# Shaping a nanobody against mouse Wdr54

An arginine on a helical turn, with an aspartate next door and leucine-rich strands on either side, marks this site on mouse WD repeat-containing protein 54 (Wdr54). Every structure here is predicted, and every verdict on binding is computed from those structures rather than measured.

Target sequence: MFRRERSIPLRSSAAALSNNLSVLQLPARDLTHFGVVHGPSAQLLSAAPEGVPLAQRQLHVKEGAGVSPPLITQVHWCVLPFRVLLVLTSHRGIQMYESDGSVMVYWHALDSGDASSVQAMFARGIAASVHFICVGTCSGRVLVFDIPAKGPNIVLSEELAGHQTPITDIATERAQGQDGVADMVTADDSGVLCVWRSGPEFTLLTRIPGFGVPCPSVQLWQGIVAAGYGNGQVRLYDASTGALHVQISAHARTISALDLAPEVGKLLSAAEDTFVHIWKLNRNPESGSIEVEHCHGECISDTQVCGARFCDPLGSSFAVTGYDLAEILRFGTV

Starting nanobody: EVQLLESGGGEVQPGGSLRLSCAASGFTFSSYDISWYRQAPGKQREWVSTIRSGGSTNYAESVKGRFTISRDNAKNTLYLQMSSLRAEDTAVYYCAAYSDYWSLSYDYWGQGTLVTVKP

Co-folded model of the target and the binder:
């Protein structure tokens, strides 16, 4: 069903980090932006259809007096109702840019520069929820930033407590949402999941306990929490009740990425076992049970997958990054 | 004000050739990357080829080896030489100009010129 297409060259290979591929589609421009992290740098690429590279830019961890290493954990385009911001998380803090990466509009430090500190700090996990940007931290707190429609007056408005280990990933509802309200899921290194609802204050709706395995990647779609775990399992939970409906031994090693094509309910899972799998999600109309069907498996020879994302809402193409691989691989349907 | 005006479309037999032109005005043509796109009836617009301001060229796999993009900066004109035409090349062809691939809001598009390859 899928076949390999033209790859996009990278200036530096992808770092061995979960969720190490971000995608922004600009269909009105027939362009796609890609973001990939290596050490202190994030490489941004703009590509034509069929993967032809047209432009590139690099972002760097902010210089400063801090003692934390200059290592980026994630880069992500946060699409808000009124603007798009590019967010970079690192061991030093949170950098927010205009969508093209050209101008930093906000900086939130996690490293105070105190040489007496005995523990490294970092941010990890980025999602947009309505007009908020939410960012995870190594303490398990989630920082909520209130984003104005224009200008640099960004405010840390709330901190969410629901986790006791480092945040691994954050995802917001991929289905068409209600006016001014969006659900969001957060995941941590112990495998705990929390489902939140946005509002004047974020409300905890559901807490799903861990089972001793990290959850590096998570997605939320039509009230389904899809979670990818360090033991290679994919689990599907009902977001409102926390009930486990589906448990799949999808991969032999740590899942490093999940993504979702929201118009068709396709889930992508990718792992350190060098495989990418595509699944179709449904609810049984009679019972309401969440069901899953395997659609496609792809072996990415010679590399651990670090990131994988659909390149369109219909799931007709996807892109893959791998550890020590100096290109973004692309796959599309015939 | 920016204008892009395509011309050179028409009917052709399979295996035939056509040369499309796109006349540009209202901007510094030599500073822009310029592309050809096409849209067949009932289908989404698709990218065909790009020539960058520095002269490098790229092509969609479906047209590689058959189409050649070029530009004449002195005449502010973009060209597409099409050869070995096939029925699936039937579409309205548009030119588009980009000064900044990172911008979210804008490109400039022409009105299109129709190419019909008779079966």
């Amino acid at each position: 069903m899928f076949r390999r297409e033209r790859s996009i060259p990278l200036r530096s290979s992808a770092a061995a980090l979960s969720n190490n591929l971000s995608v922004l589609q600009l269909p009105a421009r027939d362009l796609t932006h890609f973001g990939v992290v290596h050490g202190p740098s994030a490489q941004l690429l703009s590509a034509a259809p069929e993967g032809v590279p047209l432009a590139q830019r690099q972002l760097h961890v902010k210089e400063g007096a801090g003692v934390s290493p200059p290592l980026i954990t994630q880069v992500h385009w946060c699409v808000l109702p009124f603007r798009v911001l590019l967010v970079l998380t690192s061991h030093r803090g949170i950098q927010m840019y205009e969508s093209d990466g050209s101008v930093m509009v906000y900086w939130h430090a996690l490293d105070s520069g105190d040489a007496s500190s005995v523990q490294a700090m970092f941010a990890r996990g980025i999602a947009a929820s309505v007009h908020f940007i939410c960012v995870g931290t190594c303490s398990g707190r989630v920082l909520v930033f209130d984003i104005p429609a224009k200008g640099p007056n960004i405010v840390l408005s709330e901190e969410l407590a629901g986790h006791q280990t480092p945040i691994t990933d954050i995802a917001t509802e991929r289905a068409q949402g209600q006016d001014g309200v969006a659900d969001m899921v957060t995941a941590d290194d112990s495998g705990v999941l929390c489902v939140w609802r946005s509002g004047p204050e974020f409300t905890l709706l559901t807490r799903i306990p861990g089972f001793g395995v990290p959850c590096p990647s998570v997605q939320l779609w039509q009230g389904i929490v899809a979670a990818g775990y360090g033991n290679g399992q994919v689990r599907l939970y009902d977001a409102s009740t926390g009930a486990l409906h589906v448990q799949i031994s999808a991969h032999a090693r740590t899942i490093s990425a999940l993504d979702l094509a929201p118009e068709v309910g396709k889930l992508l899972s990718a792992a350190e076992d060098t495989f990418v799998h595509i699944w179709k999600l449904n609810r049984n109309p009679e019972s309401g049970s969440i069901e899953v069907e395997h659609c496609h498996g792809e072996c990415i020879s010679d590399t651990q997958v670090c990131g994988a994302r659909f390149c369109d809402p219909l799931g007709s193409s996807f892109a893959v990054t791998g550890y020590d691989l100096a290109e973004i691989l692309r796959f599309g349907t015939v | 004000e920016v204008q892009l005006l395509e011309s050179g479309g028409g009917e052709v037999q399979p295996g035939g050739s056509l040369r499309l032109s796109c006349a540009a005005s209202g901007f510094t043509f030599s500073s822009y990357d310029i592309s050809w796109y096409r849209q067949a009836p009932g289908k989404q617009r698709e990218w065909v080829s790009t020539i960058r301001s520095g002269g490098s060229t790229n092509y969609a796999e479906s047209v590689k080896g058959r189409f050649t993009i070029s530009r004449d900066n002195a005449k502010n004109t973009l060209y597409l030489q099409m050869s070995s035409l096939r029925a699936e090349d039937t579409a309205v062809y548009y030119c588009a100009a980009y000064s900044d691939y990172w911008s979210l809001s804008y490109d400039y598009w022409g009105q299109g010129t129709l190419v019909t390859v008779k079966p």

Numbering runs sequentially along each chain, without an antibody scheme. The starting nanobody, our first running best, has no reliable placement on the target.

## Step 1: S to R at position 56, A to R at 97

In the R56/R97 variant, predicted binding is as poor as in the running best. Adding positive charge to the CDR2 and CDR3 loops yields no dependable pose, so neither mutation is kept.

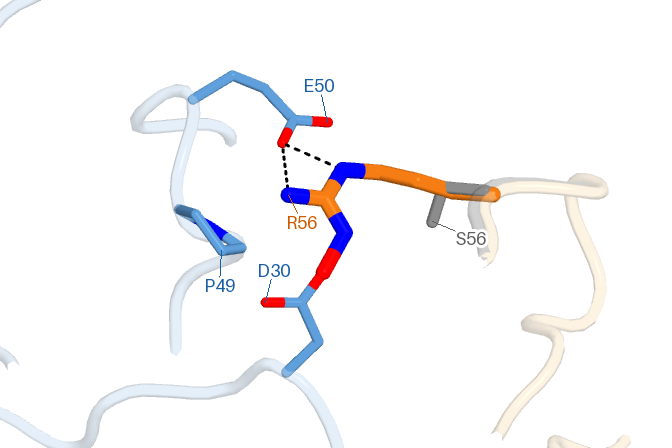
S to R at position 56 near target D30, P49 and E50, with the old side chain gray, the new orange and target residues blue. The close-ups each come from a single predicted structure, whose polar contacts are dashed; the text goes by what most predictions agree on, which may be fewer bonds.

## Step 2: S to R at position 56, A to R at 97, Y to D at 98

Combining both arginines with D98 leaves modelled engagement equally poor. CDR3 trades an aromatic ring for a carboxylate, but there is still no interface to interpret. The starting design stays.

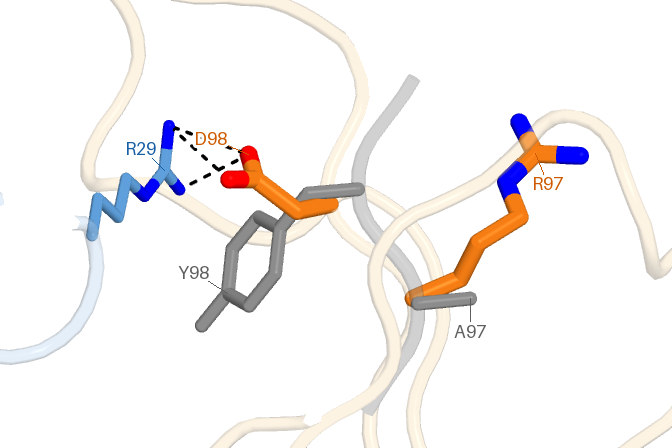
Y to D at position 98 and A to R at 97, with target R29.

## Step 3: Y to N at position 32, S to Y at 56, Y to H at 108

Predicted binding with N32, Y56 and H108 is improved. Each CDR changes and the placement remains uncertain, so contacts cannot explain the gain. All three mutations carry forward.

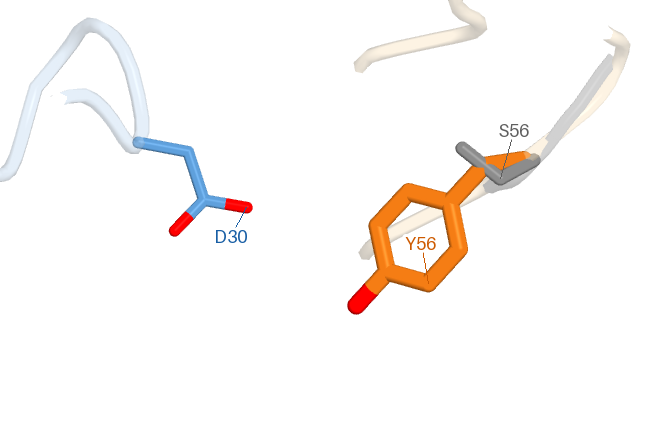
S to Y at position 56, with target D30.

## Step 4: D to Q at position 100, Y to D at 101, W to E at 102, L to S at 104

In this CDR3 variant, binding is predicted to be weaker than in the running best. Neither design docks convincingly. Replacing two aromatics and a leucine with polar residues plausibly removes surface the loop could bury, though no single mutation can be blamed. All four are dropped.

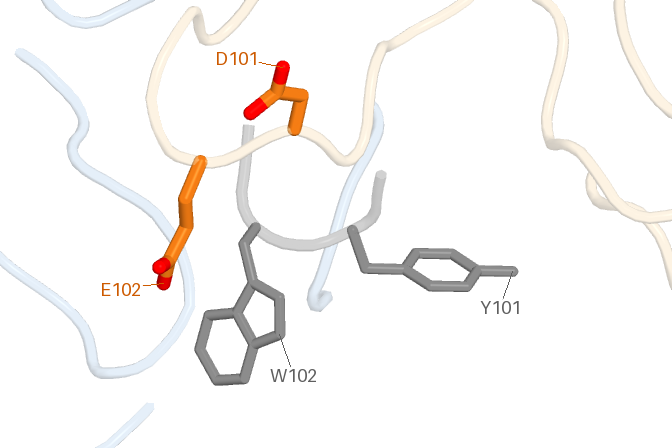
W to E at position 102 and Y to D at 101.

## Step 5: A to R at position 97

R97 alone has little effect on computed engagement. The long, charged side chain at the base of CDR3 finds no consistent partner on the target, and the running best stands.

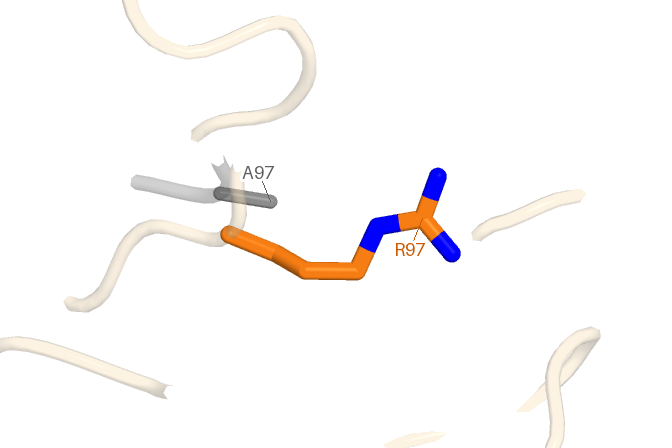
A to R at position 97.

## Step 6: D to E at position 33, A to R at 97, S to E at 105, Y to M at 106

Predicted binding under these four mutations is greatly improved, and all are kept. Where the running best had no defined pose, E33 in CDR1 now forms a salt bridge with target R29. Glutamate reaches one methylene farther than aspartate, which may bring its carboxylate within range of the guanidinium group.

Binder R97, E105 and M106 make no persistent target contacts. That leaves E33 as the most visible explanation, but it is not tested alone, and the others could help by shaping CDR3.

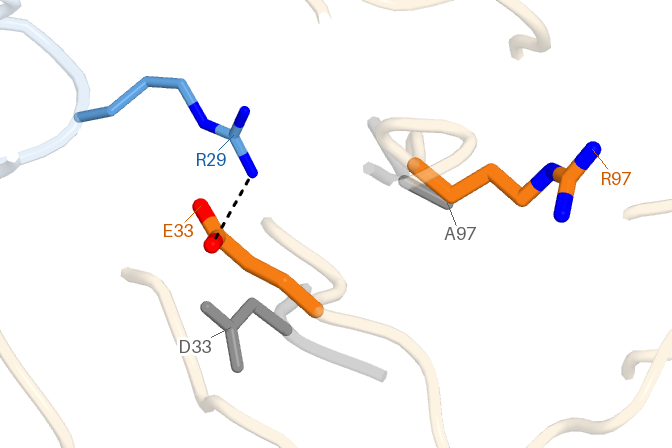
D to E at position 33 and A to R at 97, with target R29.

## Step 7: N to Y at position 32, G to R at 54, Y to H at 56

In the Y32/R54/H56 variant, predicted binding is about as strong as in the running best, which stays. Binder Y56 hydrogen-bonds to target D30 and leans against target E50; histidine retains only the hydrogen bond. Positions 32 and 54 remain unengaged.

Elsewhere, binder W47 meets target A28, binder N58 bonds to the backbone of target P27, and binder L104 reaches target L24, all without net benefit.

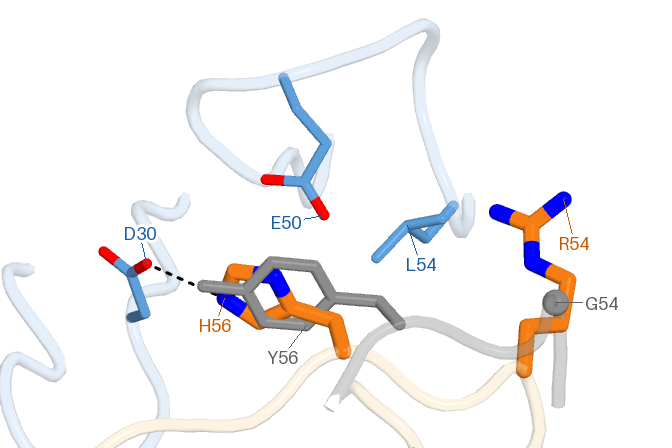
Y to H at position 56 and G to R at 54, with target D30, E50 and L54.

## Step 8: N to Y at position 32

Restoring Y32 leaves modelled engagement comparable, and it is not adopted. Neither amide nor ring holds on to the target, although framework W47 gains contact with target A28. Position 32 appears tolerant in this background.

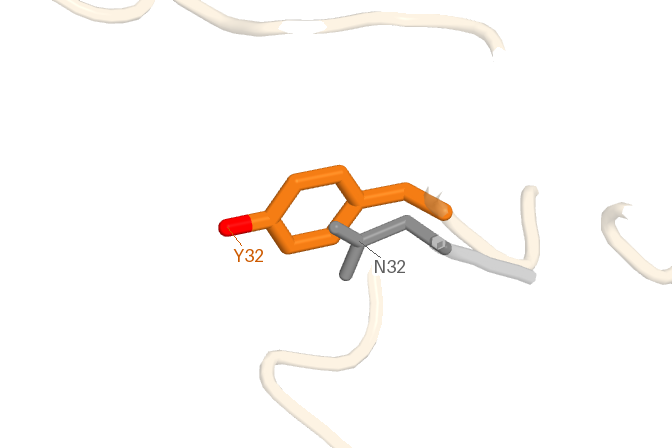
N to Y at position 32.

## Step 9: N to Y at position 32, T to Y at 50, Y to H at 56

Predicted binding with Y32, Y50 and H56 is preserved. Unlike the shorter threonine, Y50 in CDR2 reaches target D30, packing against it and forming a hydrogen bond. Binder N58 also bonds to that aspartate, while position 56 loses its bond there and keeps only its contact with target E50. Position 32 stays idle. The aspartate may simply be exchanging partners, and nothing carries forward.

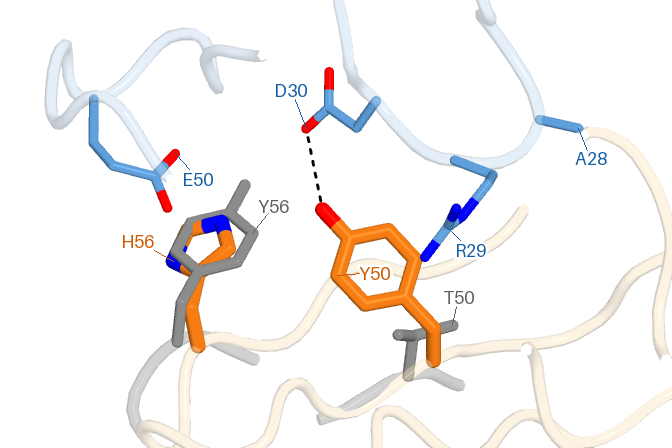
Y to H at position 56 and T to Y at 50, with target A28, R29, D30 and E50.

## Step 10: T to H at position 50, S to A at 103

In the H50/A103 variant, binding is predicted to be stronger, making it the running best. Where T50 had no lasting contact, the histidine lies against target R29; a flat ring is a natural packing partner for arginine.

Position 103 hydrogen-bonds to the same arginine through its backbone, so losing the serine hydroxyl leaves that bond intact. The new packing is a plausible source of the gain, though the two mutations arrive together.

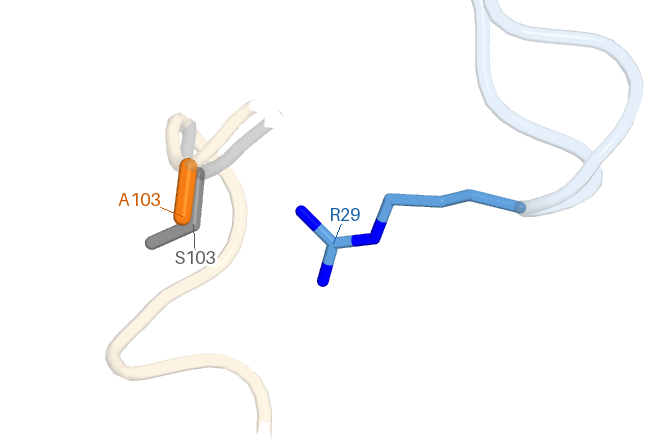
S to A at position 103, with target R29.

## Step 11: H to V at position 108

V108 barely changes computed engagement and is not kept. Neither residue engages the target steadily, yet contacts shift elsewhere. Binder W47 meets target A28, and binder N58 bonds to the backbone of target P27 and A28. Binder R52 leaves target L31, binder Y56 loses its bond to target D30, and a close approach of like charges between binder D100 and target D100 disappears. These changes may cancel.

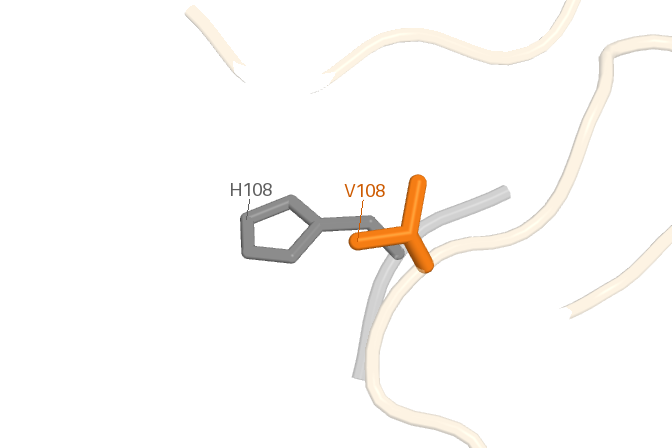
H to V at position 108.

## Step 12: G to S at position 54

Predicted binding with S54 is essentially unchanged. Serine gives CDR2 a hydrogen bond to target E50 that glycine lacked. Binder H50 also bonds to the backbone of target A28 and the two D100 residues separate, but binder W102 loses touch with target R57. An exposed hydrogen bond competes with water and may add little. Glycine stays.

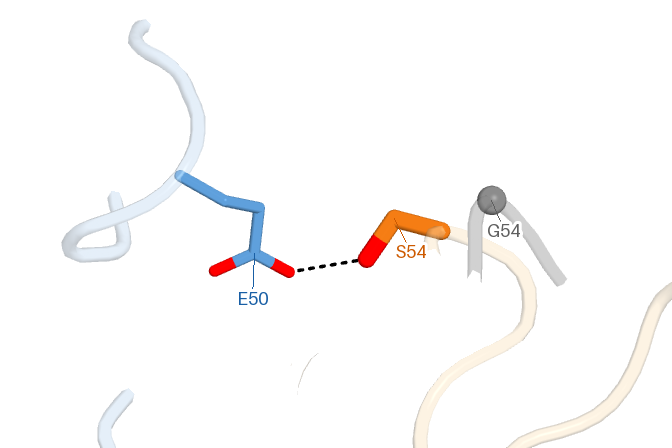
G to S at position 54, with target E50.

## Step 13: Y to H at position 56, Y to W at 98

In the H56/W98 variant, predicted binding is stronger than in the running best, and both mutations carry forward. The smaller H56 keeps the hydrogen bond and packing with target D30 while giving up target P49 and E50. W98 rests against target R29 as tyrosine did, now with a broader ring.

Binder W47 gains target A28, and binder N58 bonds to the backbone of target P27 and A28. Binder R52 leaves target L31, and the two D100 residues move apart. Similar shifts brought no gain in step 11, so the contacts do not settle the cause.

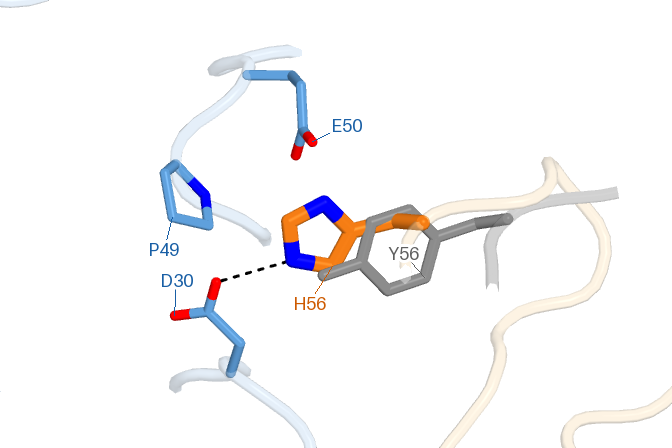
Y to H at position 56, with target D30, P49 and E50.

## Step 14: N to Y at position 32, W to Y at 98, A to S at 103

Reverting to Y32, Y98 and S103 gives comparable modelled engagement, so the running best stands. Target R29 keeps both an aromatic neighbour at binder position 98 and the backbone bond from 103, while position 32 still has no partner. Neither W98 nor A103 appears essential.

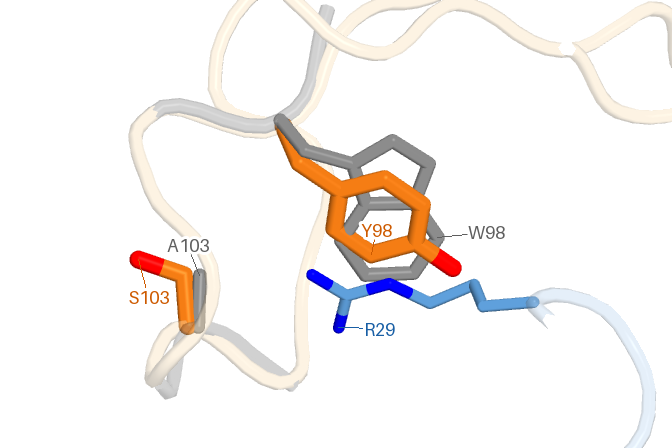
W to Y at position 98 and A to S at 103, with target R29.

## Step 15: I to M at position 34, W to Y at 98

Predicted binding with M34 and Y98 is preserved. Position 34 in CDR1 stays out of the interface, and Y98 still lies against target R29. Binder H56 loses its hydrogen bond to target D30 without evident cost, suggesting that this bond is dispensable. Neither mutation is kept.

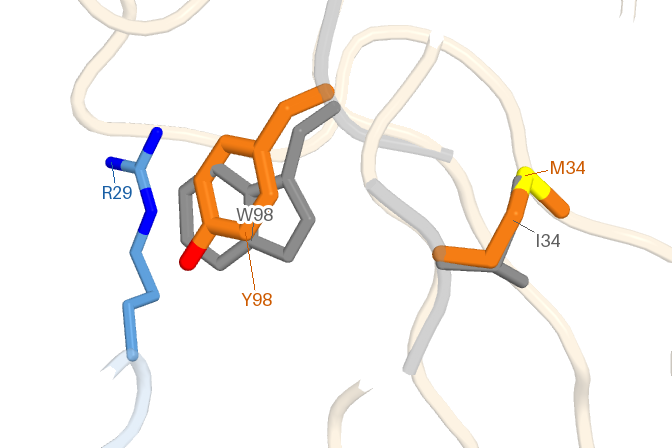
W to Y at position 98 and I to M at 34, with target R29.

## Step 16: W to Y at position 98, M to L at 106

In the Y98/L106 variant, binding is expected to roughly match the running best, which is retained. Either ring covers target R29, and neither hydrophobic residue at binder position 106 makes a stable target contact.

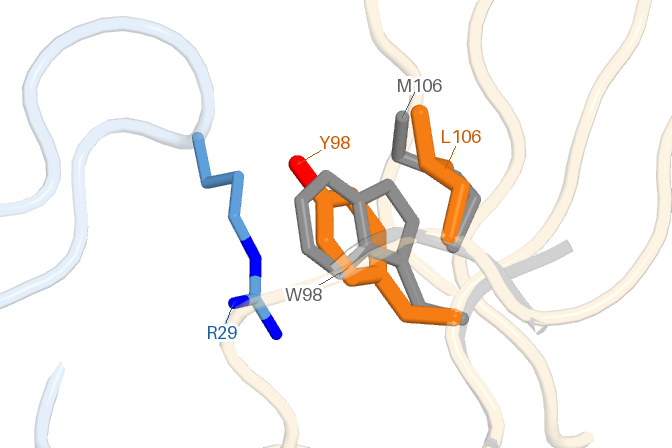
W to Y at position 98 and M to L at 106, with target R29.

## Step 17: W to Y at position 98, H to V at 108

Y98 with V108 has little effect on computed engagement and is not adopted. Tyrosine again maintains the packing with target R29, position 108 remains uninvolved, and binder R52 regains target L31 without apparent benefit.

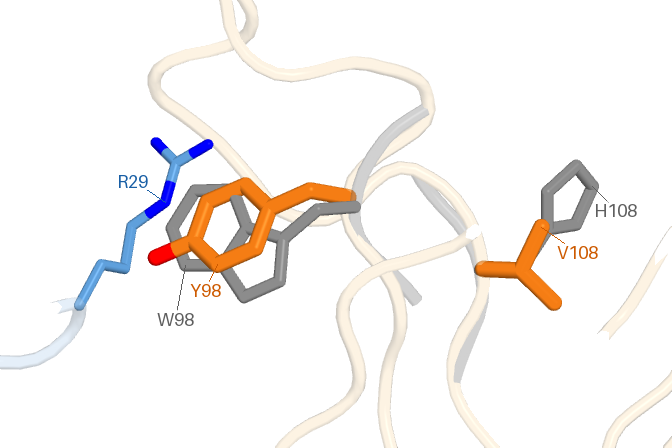
W to Y at position 98 and H to V at 108, with target R29.

## What Wdr54 wants from a binder

The overall best is the design from step 13, with a confidently modelled interface and far better predicted binding than the start.

Final sequence: EVQLLESGGGEVQPGGSLRLSCAASGFTFSSNEISWYRQAPGKQREWVSHIRSGGHTNYAESVKGRFTISRDNAKNTLYLQMSSLRAEDTAVYYCARWSDYWALEMDHWGQGTLVTVKP

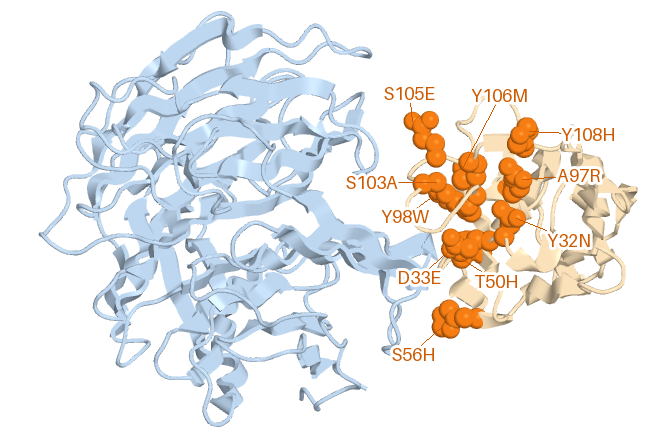
The final complex, with the target pale blue, the binder pale orange and side chains that differ from the start as orange spheres.

The predictions favor surrounding target R29. The binder supplies a glutamate at 33 for the salt bridge, a histidine at 50 and either tryptophan or tyrosine at 98 for packing, and backbone hydrogen bonds from 100, 101 and 103.

Beside that arginine, they favor hydrogen-bond donors in CDR2. Binder R52 bonds to the backbone of target R29 and D30 and forms a salt bridge with target E50. Binder H56 engages target D30, and binder N58 holds the backbone of target P27 and A28, with framework W47 packed against that alanine.

They also favor large hydrophobic side chains in CDR3. Binder Y101 covers target L31 and L54, binder W102 sits among target H33, L44 to S46, A55 to R57 and D100, and binder L104 meets target L24, L26, V84 and S99.

The change to avoid is making that stretch polar, which worsened predicted binding even before a pose was clear. The substitutions tried at binder positions 32, 34, 54, 106 and 108 offer little once the interface has formed, and extra hydrogen bonds to target D30 or E50 do not necessarily improve the prediction.